The target is a HicA family addiction module toxin from unclassified Nitrospira: MKYRDFLKVLTANGFVEIRQESRHHQFEGYVDGKRRMVTAAYSQPGEDIKPRNLASMIRQSGLPKKLFD

The starting binder is a nanobody of 121 residues: EVQLVESGGGVVQPGGSLRLSCAASGFTVSINSMYWYRQAAGIERELIASILFTGTTNYVDSVKGRFTISRDNSENTMYLQMNSLRAEDTGLYYCAAAVLLRSENYVKSYWGQGTLVTVSS

Co-folded model of the target and the binder:
């Protein structure tokens, strides 16, 4: 999964980029009434996401894992 | 090019009402998720309301029951109706959108420049 694909799902579910510092992009959203913050570390949106980083970002989002299949 | 322009800010007494507008160009409001943020002096921007492309709305607890987010597809504009305003609602109000740039297959977030709301007695 590429970062641009992850970000399409993330933003479709109520997240917006609020801050960027270097290659660290912070997204904010609400899931089940709770405020969630997701940090995505990339330089180009076409980069592949390492499985460990993908799992971490999904956990941060609080979104169902199935949305990212 | 994508642009967001907020309007409708002003000075209002506590208990009063204001309606903010976010006029969009370069994308269609009905098929993109949109957001209202506010920023009080010395504080980071905070999300207060959102309307997802599905039409689902969300609010933070501090504005629930007082603020209503909506959109008008014919005017390509998002609104924030603010009722029962309090001094703590004073700040710059920003609209934001997460827009799919289809030619780049990439979602980008866009921000307006803000409209000032002052609630004072």
């Amino acid at each position: 999964m590429k970062y641009r694909d992850f970000l399409k799902v993330l933003t479709a579910n109520g997240f917006v980029e609020i801050r960027q510092e270097s290659r660290h992009h912070q997204f904010e959203g609400y899931v089940d009434g709770k405020r969630r913050m997701v940090t995505a570390a990339y330089s180009q949106p076409g980069e592949d996401i390492k499985p460990r980083n993908l799992a971490s970002m999904i956990r941060q989002s609080g979104l169902p894992k199935k949305l990212f299949d | 090019e994508v642009q967001l322009v907020e309007s409708g800010g002003g000075v209002v007494q506590p208990g009063g009402s204001l309606r903010l507008s976010c006029a969009a160009s370069g994308f269609t409001v009905s098929i993109n998720s949109m957001y209202w943020y506010r920023q009080a002096a010395g504080i980071e921007r905070e999300l207060i309301a959102s309307i997802l492309f599905t039409g689902t709305t969300n609010y933070v607890d501090s504005v629930k029951g007082r603020f209503t987010i909506s959109r008008d597809n014919s005017e390509n504009t998002m609104y924030l109706q603010m009722n029962s305003l309090r001094a703590e609602d004073t700040g710059l109000y920003y609209c934001a959108a997460a827009v799919l740039l289809r030619s780049e297959n990439y979602v980008k977030s866009y921000w307006g420049q803000g409209t000032l709301v002052t609630v004072s007695s």

The site spans a target helix carrying Lys8, Thr11 and Ala12, a loop at Gly14 and Phe15, and strands covering Val16 to Arg19 and Glu28 to Tyr30. The nanobody meets it with all three CDR loops and part of its framework. Numbering runs sequentially along each chain, without an antibody scheme. Every structure and outcome here is computed, not measured in a laboratory.

Does proline in place of the binder's Phe53, in CDR2, give tighter binding than the starting design? Yes, far tighter in prediction. Phenylalanine rests against target Ala12, which proline only grazes, while binder Ser33 gains a hydrogen bond to the target's Thr11 backbone. Removing the bulky ring may let the neighboring loop settle. This candidate becomes the baseline, the best design so far.

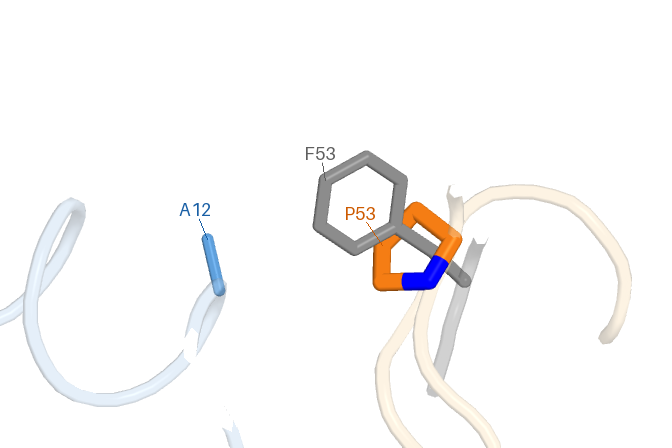
Proline (orange) in place of binder Phe53 (gray), beside target Ala12 (blue). These views use one predicted model apiece and draw its polar contacts as dashes; the description keeps to bonds found in a majority of the models.

Is the candidate with phenylalanine in place of Tyr35, in CDR1, a stronger binder than the baseline? Yes, it is predicted to be much stronger. Both rings cover target Gly14, Phe15 and Val16, but the hydrogen bond to the Phe15 backbone goes, as does one from binder Tyr106 to target Tyr42. Burying the hydroxyl may cost more than its bond repays. The substitution joins the baseline.

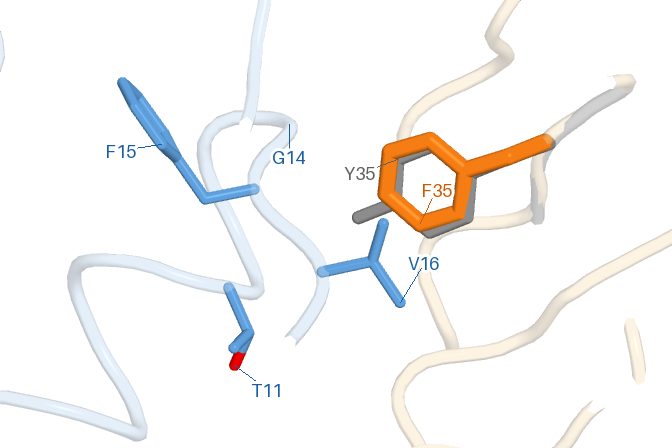
Phenylalanine in place of binder Tyr35, with target Thr11, Gly14, Phe15 and Val16.

Which better describes serine in place of that new Phe35, a stronger binder or a weaker one? A far weaker one, as modelled. Serine hardly reaches target Gly14 and Val16, and binder Tyr37 also loses Val16. The patch apparently needs broad cover, so phenylalanine stays.

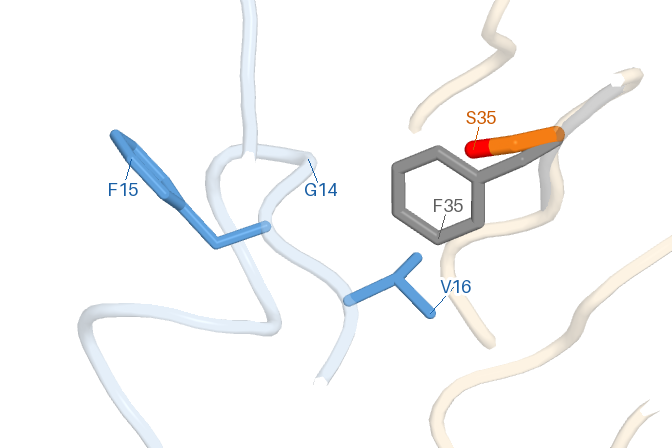
Serine in place of binder Phe35, with target Gly14, Phe15 and Val16.

How does histidine in place of Ala98, in CDR3, change binding? It sharply erodes predicted binding. Alanine's methyl group sits against target Thr11, whereas the histidine candidate cannot be placed reliably on the target. A ring probably needs more room than exists here.

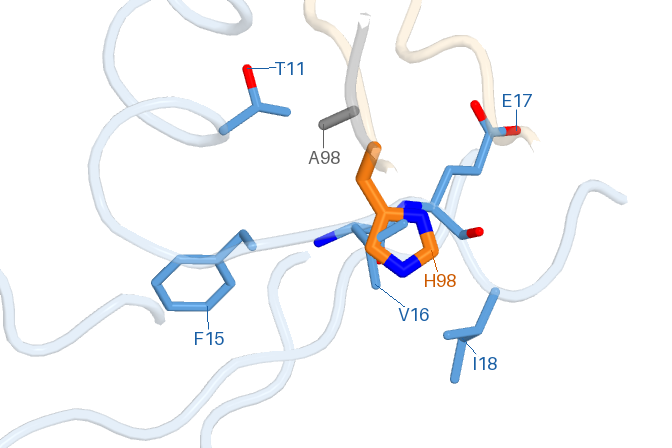
Histidine in place of binder Ala98, overlaid on the baseline's pose, with target Thr11 and Phe15 to Ile18.

If you are considering serine in place of the same Ala98, should you expect better or worse binding? Neither; the prediction is about the same. Serine keeps the contact with target Thr11 and adds a hydrogen bond to the Phe15 backbone. A small residue seems to fit, but the bond brings no clear gain, and alanine remains.

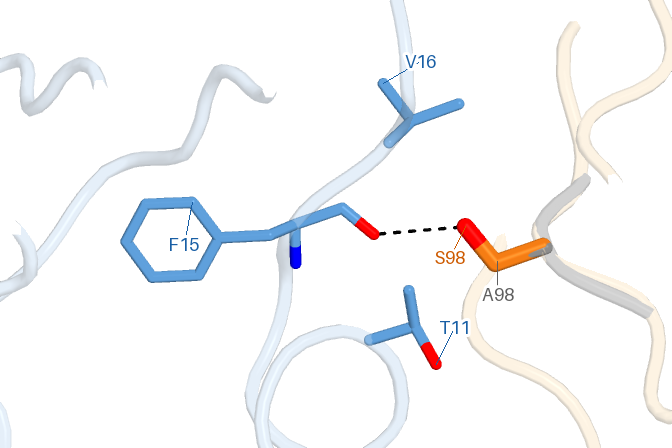
Serine in place of binder Ala98, with target Thr11, Phe15 and Val16.

Does glycine in place of Asn105, in CDR3, tighten binding? No, computed binding is essentially unchanged. Asparagine's hydrogen bond to target Lys8 gives way to glancing contact with Arg4 and Lys8, suggesting that the bond is worth little. The baseline stands.

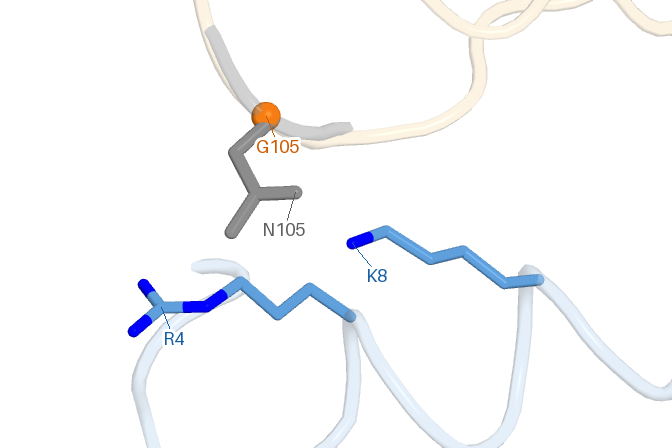
Glycine in place of binder Asn105, near target Arg4 and Lys8.

Is the binder stronger with threonine in place of Asn105? No, it is modelled as equivalent. Threonine also gives up the bond to target Lys8 and only brushes Arg4. The position looks tolerant, and asparagine is retained.

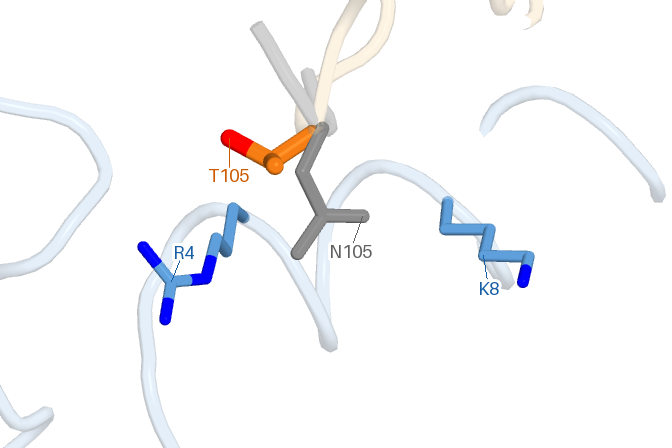
Threonine in place of binder Asn105, near target Arg4 and Lys8.

Back in CDR1, does glutamine in place of Phe35 make a stronger binder or a weaker one? A weaker one, by prediction. Glutamine touches target Val16 and hydrogen bonds to the Gly14 backbone, but packing against Phe15 disappears, and binder Val60 loses target Tyr30. A polar bond seems a poor trade for a nonpolar ring here.

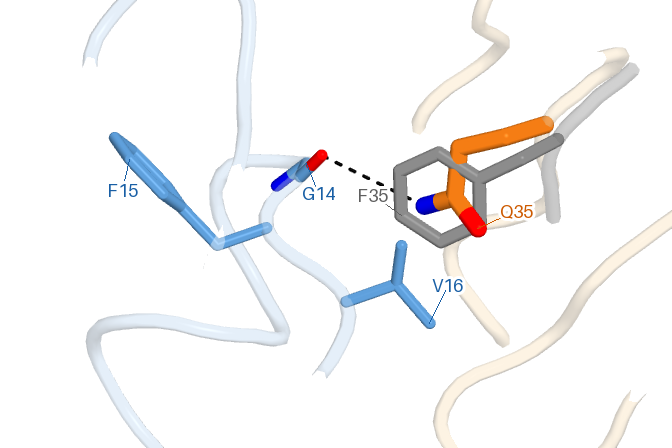
Glutamine in place of binder Phe35, with target Gly14, Phe15 and Val16.

What does leucine in place of Ser109, in CDR3, do to binding? It greatly weakens modelled binding. Serine lies against target Glu17 and hydrogen bonds to its backbone; with leucine, no dependable arrangement emerges. Leucine's side chain offers no hydrogen bond and may crowd the strand.

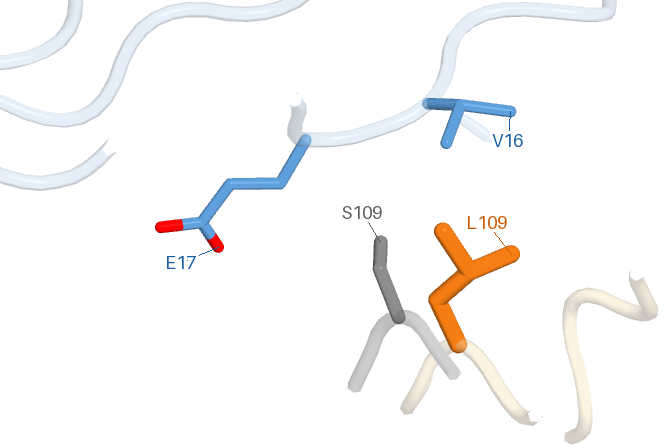
Leucine in place of binder Ser109, with target Val16 and Glu17.

Would someone ordering the binder with arginine in place of Ser109 expect better or worse binding? Far worse, says the prediction. Arginine could in principle pair with target Glu17, yet the complex is too uncertain to assign contacts. Serine's close fit to the backbone may matter more than complementary charge.

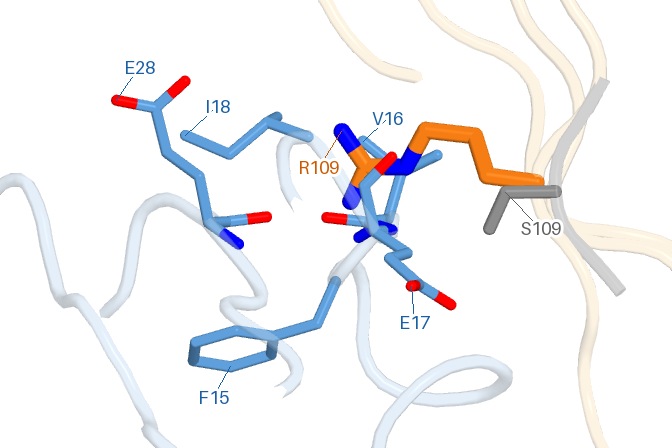
Arginine in place of binder Ser109, overlaid on the baseline's pose, with target Phe15 to Ile18 and Glu28.

Does the candidate with tryptophan in place of Val107, in CDR3, bind more tightly? No; predicted binding is much weaker. Valine nestles against target Lys8 and Thr11. Tryptophan reaches target Leu7, Thr11, Glu17 and Phe27, but binder Trp111 loses its hydrogen bond to the Glu17 backbone. The larger ring may win its contacts by displacing its neighbors.

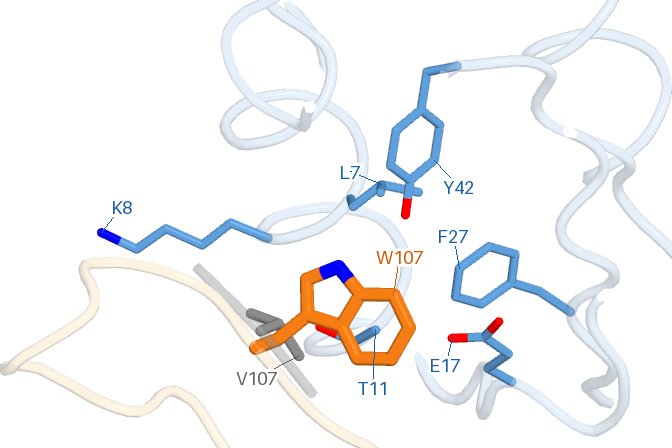
Tryptophan in place of binder Val107, with target Leu7, Lys8, Thr11, Glu17 and Phe27.

Is the binder stronger with glutamate in place of Ser33, in CDR1? No, it is computed to be far weaker. Serine hydrogen bonds to the target's Thr11 backbone, while the glutamate candidate finds no convincing placement. A longer, charged side chain probably fits badly against the helix end.

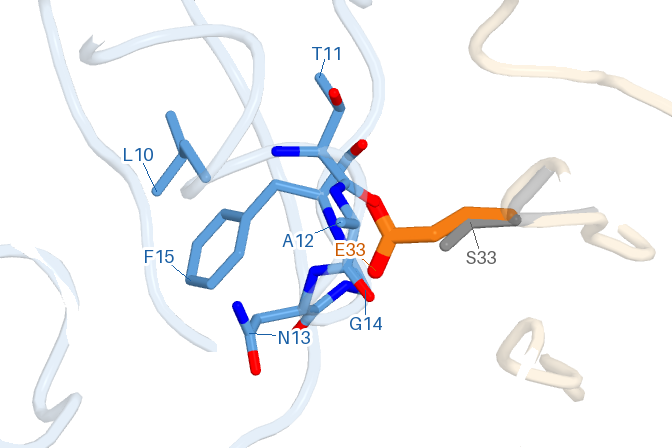
Glutamate in place of binder Ser33, overlaid on the baseline's pose, with target Leu10 to Phe15.

Which describes asparagine in place of Val107 in CDR3, a stronger binder or a weaker one? A weaker one, as predicted. Asparagine keeps target Thr11 and hydrogen bonds to it, but loses Lys8. New contacts from binder Asn105 and Tyr106 to target Arg4 do not compensate. Compact, nonpolar packing appears to suit this spot.

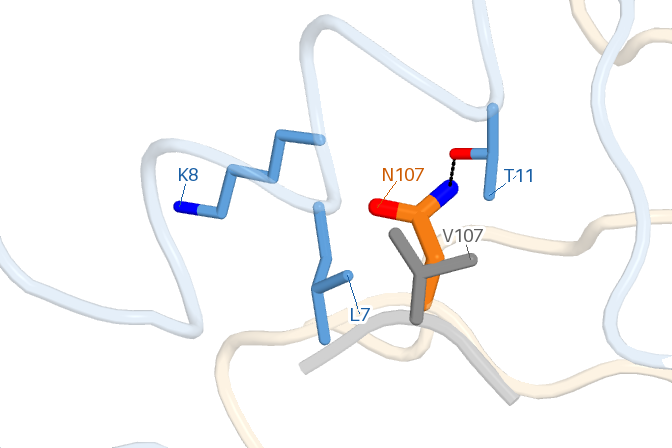
Asparagine in place of binder Val107, with target Leu7, Lys8 and Thr11.

How does tryptophan in place of the binder's Ser109 affect binding? Predicted binding falls steeply. Where serine holds the target's Glu17 backbone, tryptophan yields no trustworthy complex. Aliphatic, charged and aromatic replacements all fare badly, pointing to limited space, a need for the hydroxyl, or both.

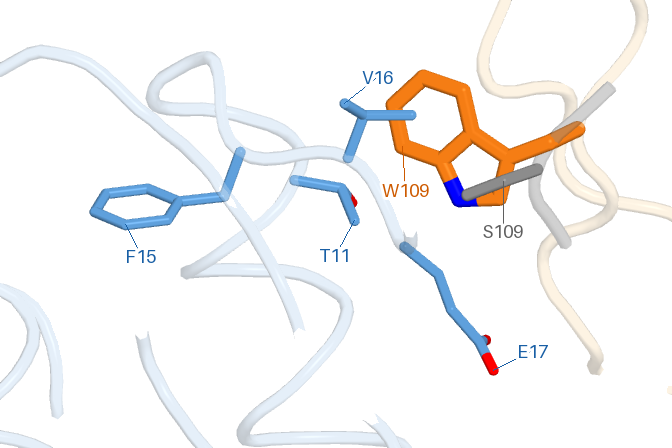
Tryptophan in place of binder Ser109, with target Thr11 and Phe15 to Glu17.

If you order histidine in place of Leu52, in CDR2, is binding likely to be better or worse? Worse; modelled binding drops. Both side chains lie against target Asn13 and Gly14, so the contacts do not explain the difference.

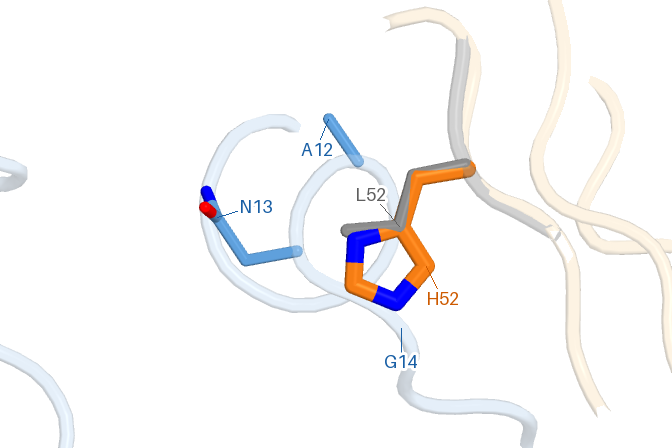
Histidine in place of binder Leu52, with target Ala12, Asn13 and Gly14.

Does leucine in place of Ser33, in CDR1, give tighter binding? No; it is predicted to be far weaker. Serine's bond to the target's Thr11 backbone needs a polar group that leucine's side chain lacks, and the candidate's position is uncertain. As with glutamate, size may also be the trouble.

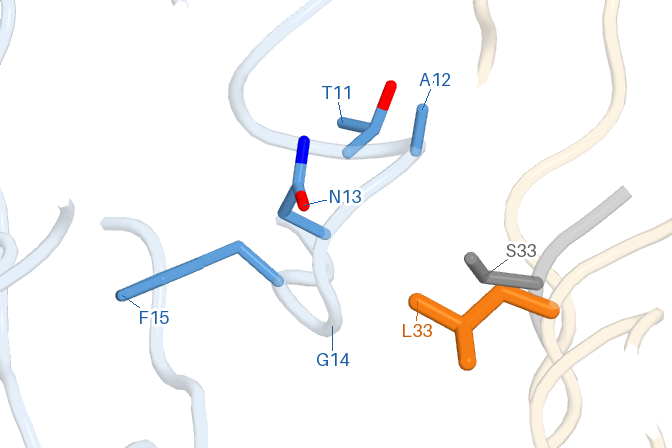
Leucine in place of binder Ser33, with target Thr11 to Phe15.

Is the candidate with tyrosine in place of Leu52, in CDR2, a stronger binder? No, much weaker in prediction. Tyrosine keeps target Gly14 but loses Asn13. Binder Phe35 loses target Phe15, and binder Leu47 loses target Glu28 and Gly29, although CDR3 gains contacts with target Arg4 and Tyr42. The ring may shift the binder off its central packing.

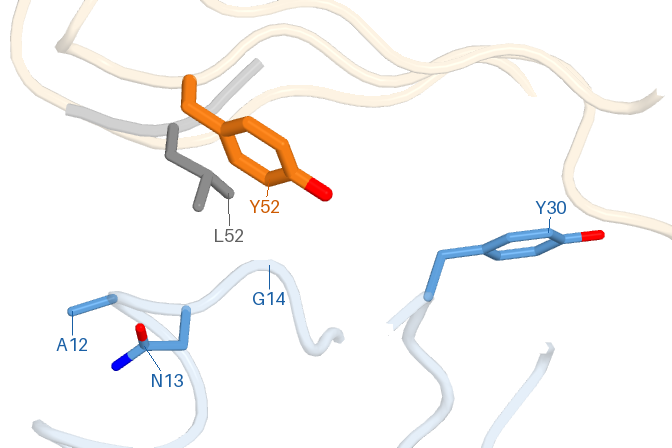
Tyrosine in place of binder Leu52, with target Ala12 to Gly14 and Tyr30.

What does tyrosine in place of Leu100, in CDR3, do to binding? It leaves predicted binding about as it is. Either residue leans on target Lys8. Binder Tyr106 gains packing and a hydrogen bond with target Tyr42, while binder Asn105 loses its bond to Lys8. These peripheral contacts seem to count for little, and leucine stays.

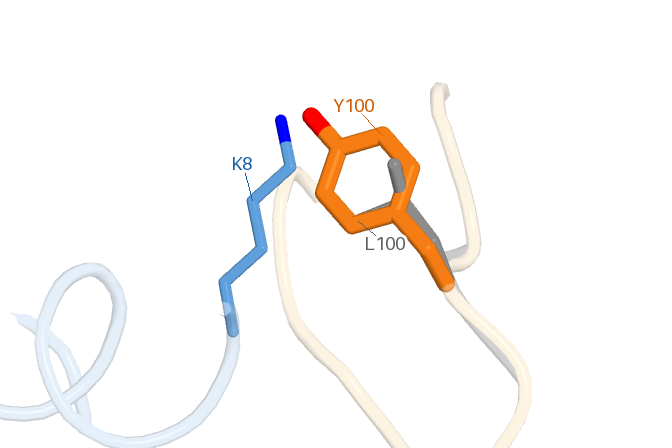
Tyrosine in place of binder Leu100, beside target Lys8.

The best design overall carries proline in place of Phe53 and phenylalanine in place of Tyr35, and is predicted to bind far better than the start: EVQLVESGGGVVQPGGSLRLSCAASGFTVSINSMFWYRQAAGIERELIASILPTGTTNYVDSVKGRFTISRDNSENTMYLQMNSLRAEDTGLYYCAAAVLLRSENYVKSYWGQGTLVTVSS

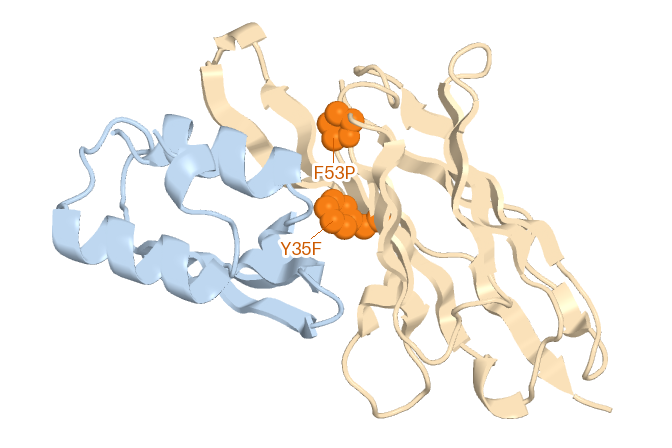
The final complex, target pale blue and binder pale orange, with side chains that differ from the start as orange spheres.

What, then, does this target want? The predictions favor a nonpolar ring at binder position 35, covering target Gly14 to Val16, with leucine at 52 and proline over phenylalanine at 53. They favor small binder residues where the chains come close: serines at 33 and 109 to bond with the target's backbone, alanine or serine at 98, and compact, nonpolar valine at 107. Framework residues Tyr37, Leu47, Val60 and Trp111 cover the target's strands, and binder Glu44 forms a salt bridge with target Arg19, though no substitution tests these.

Binder positions 100 and 105 tolerate the changes tried. The predictions discourage bulk at 33, 98, 107 and 109, polar side chains at 35 and 107, and histidine or tyrosine at 52. On this surface, they reward a close fit more consistently than an added hydrogen bond.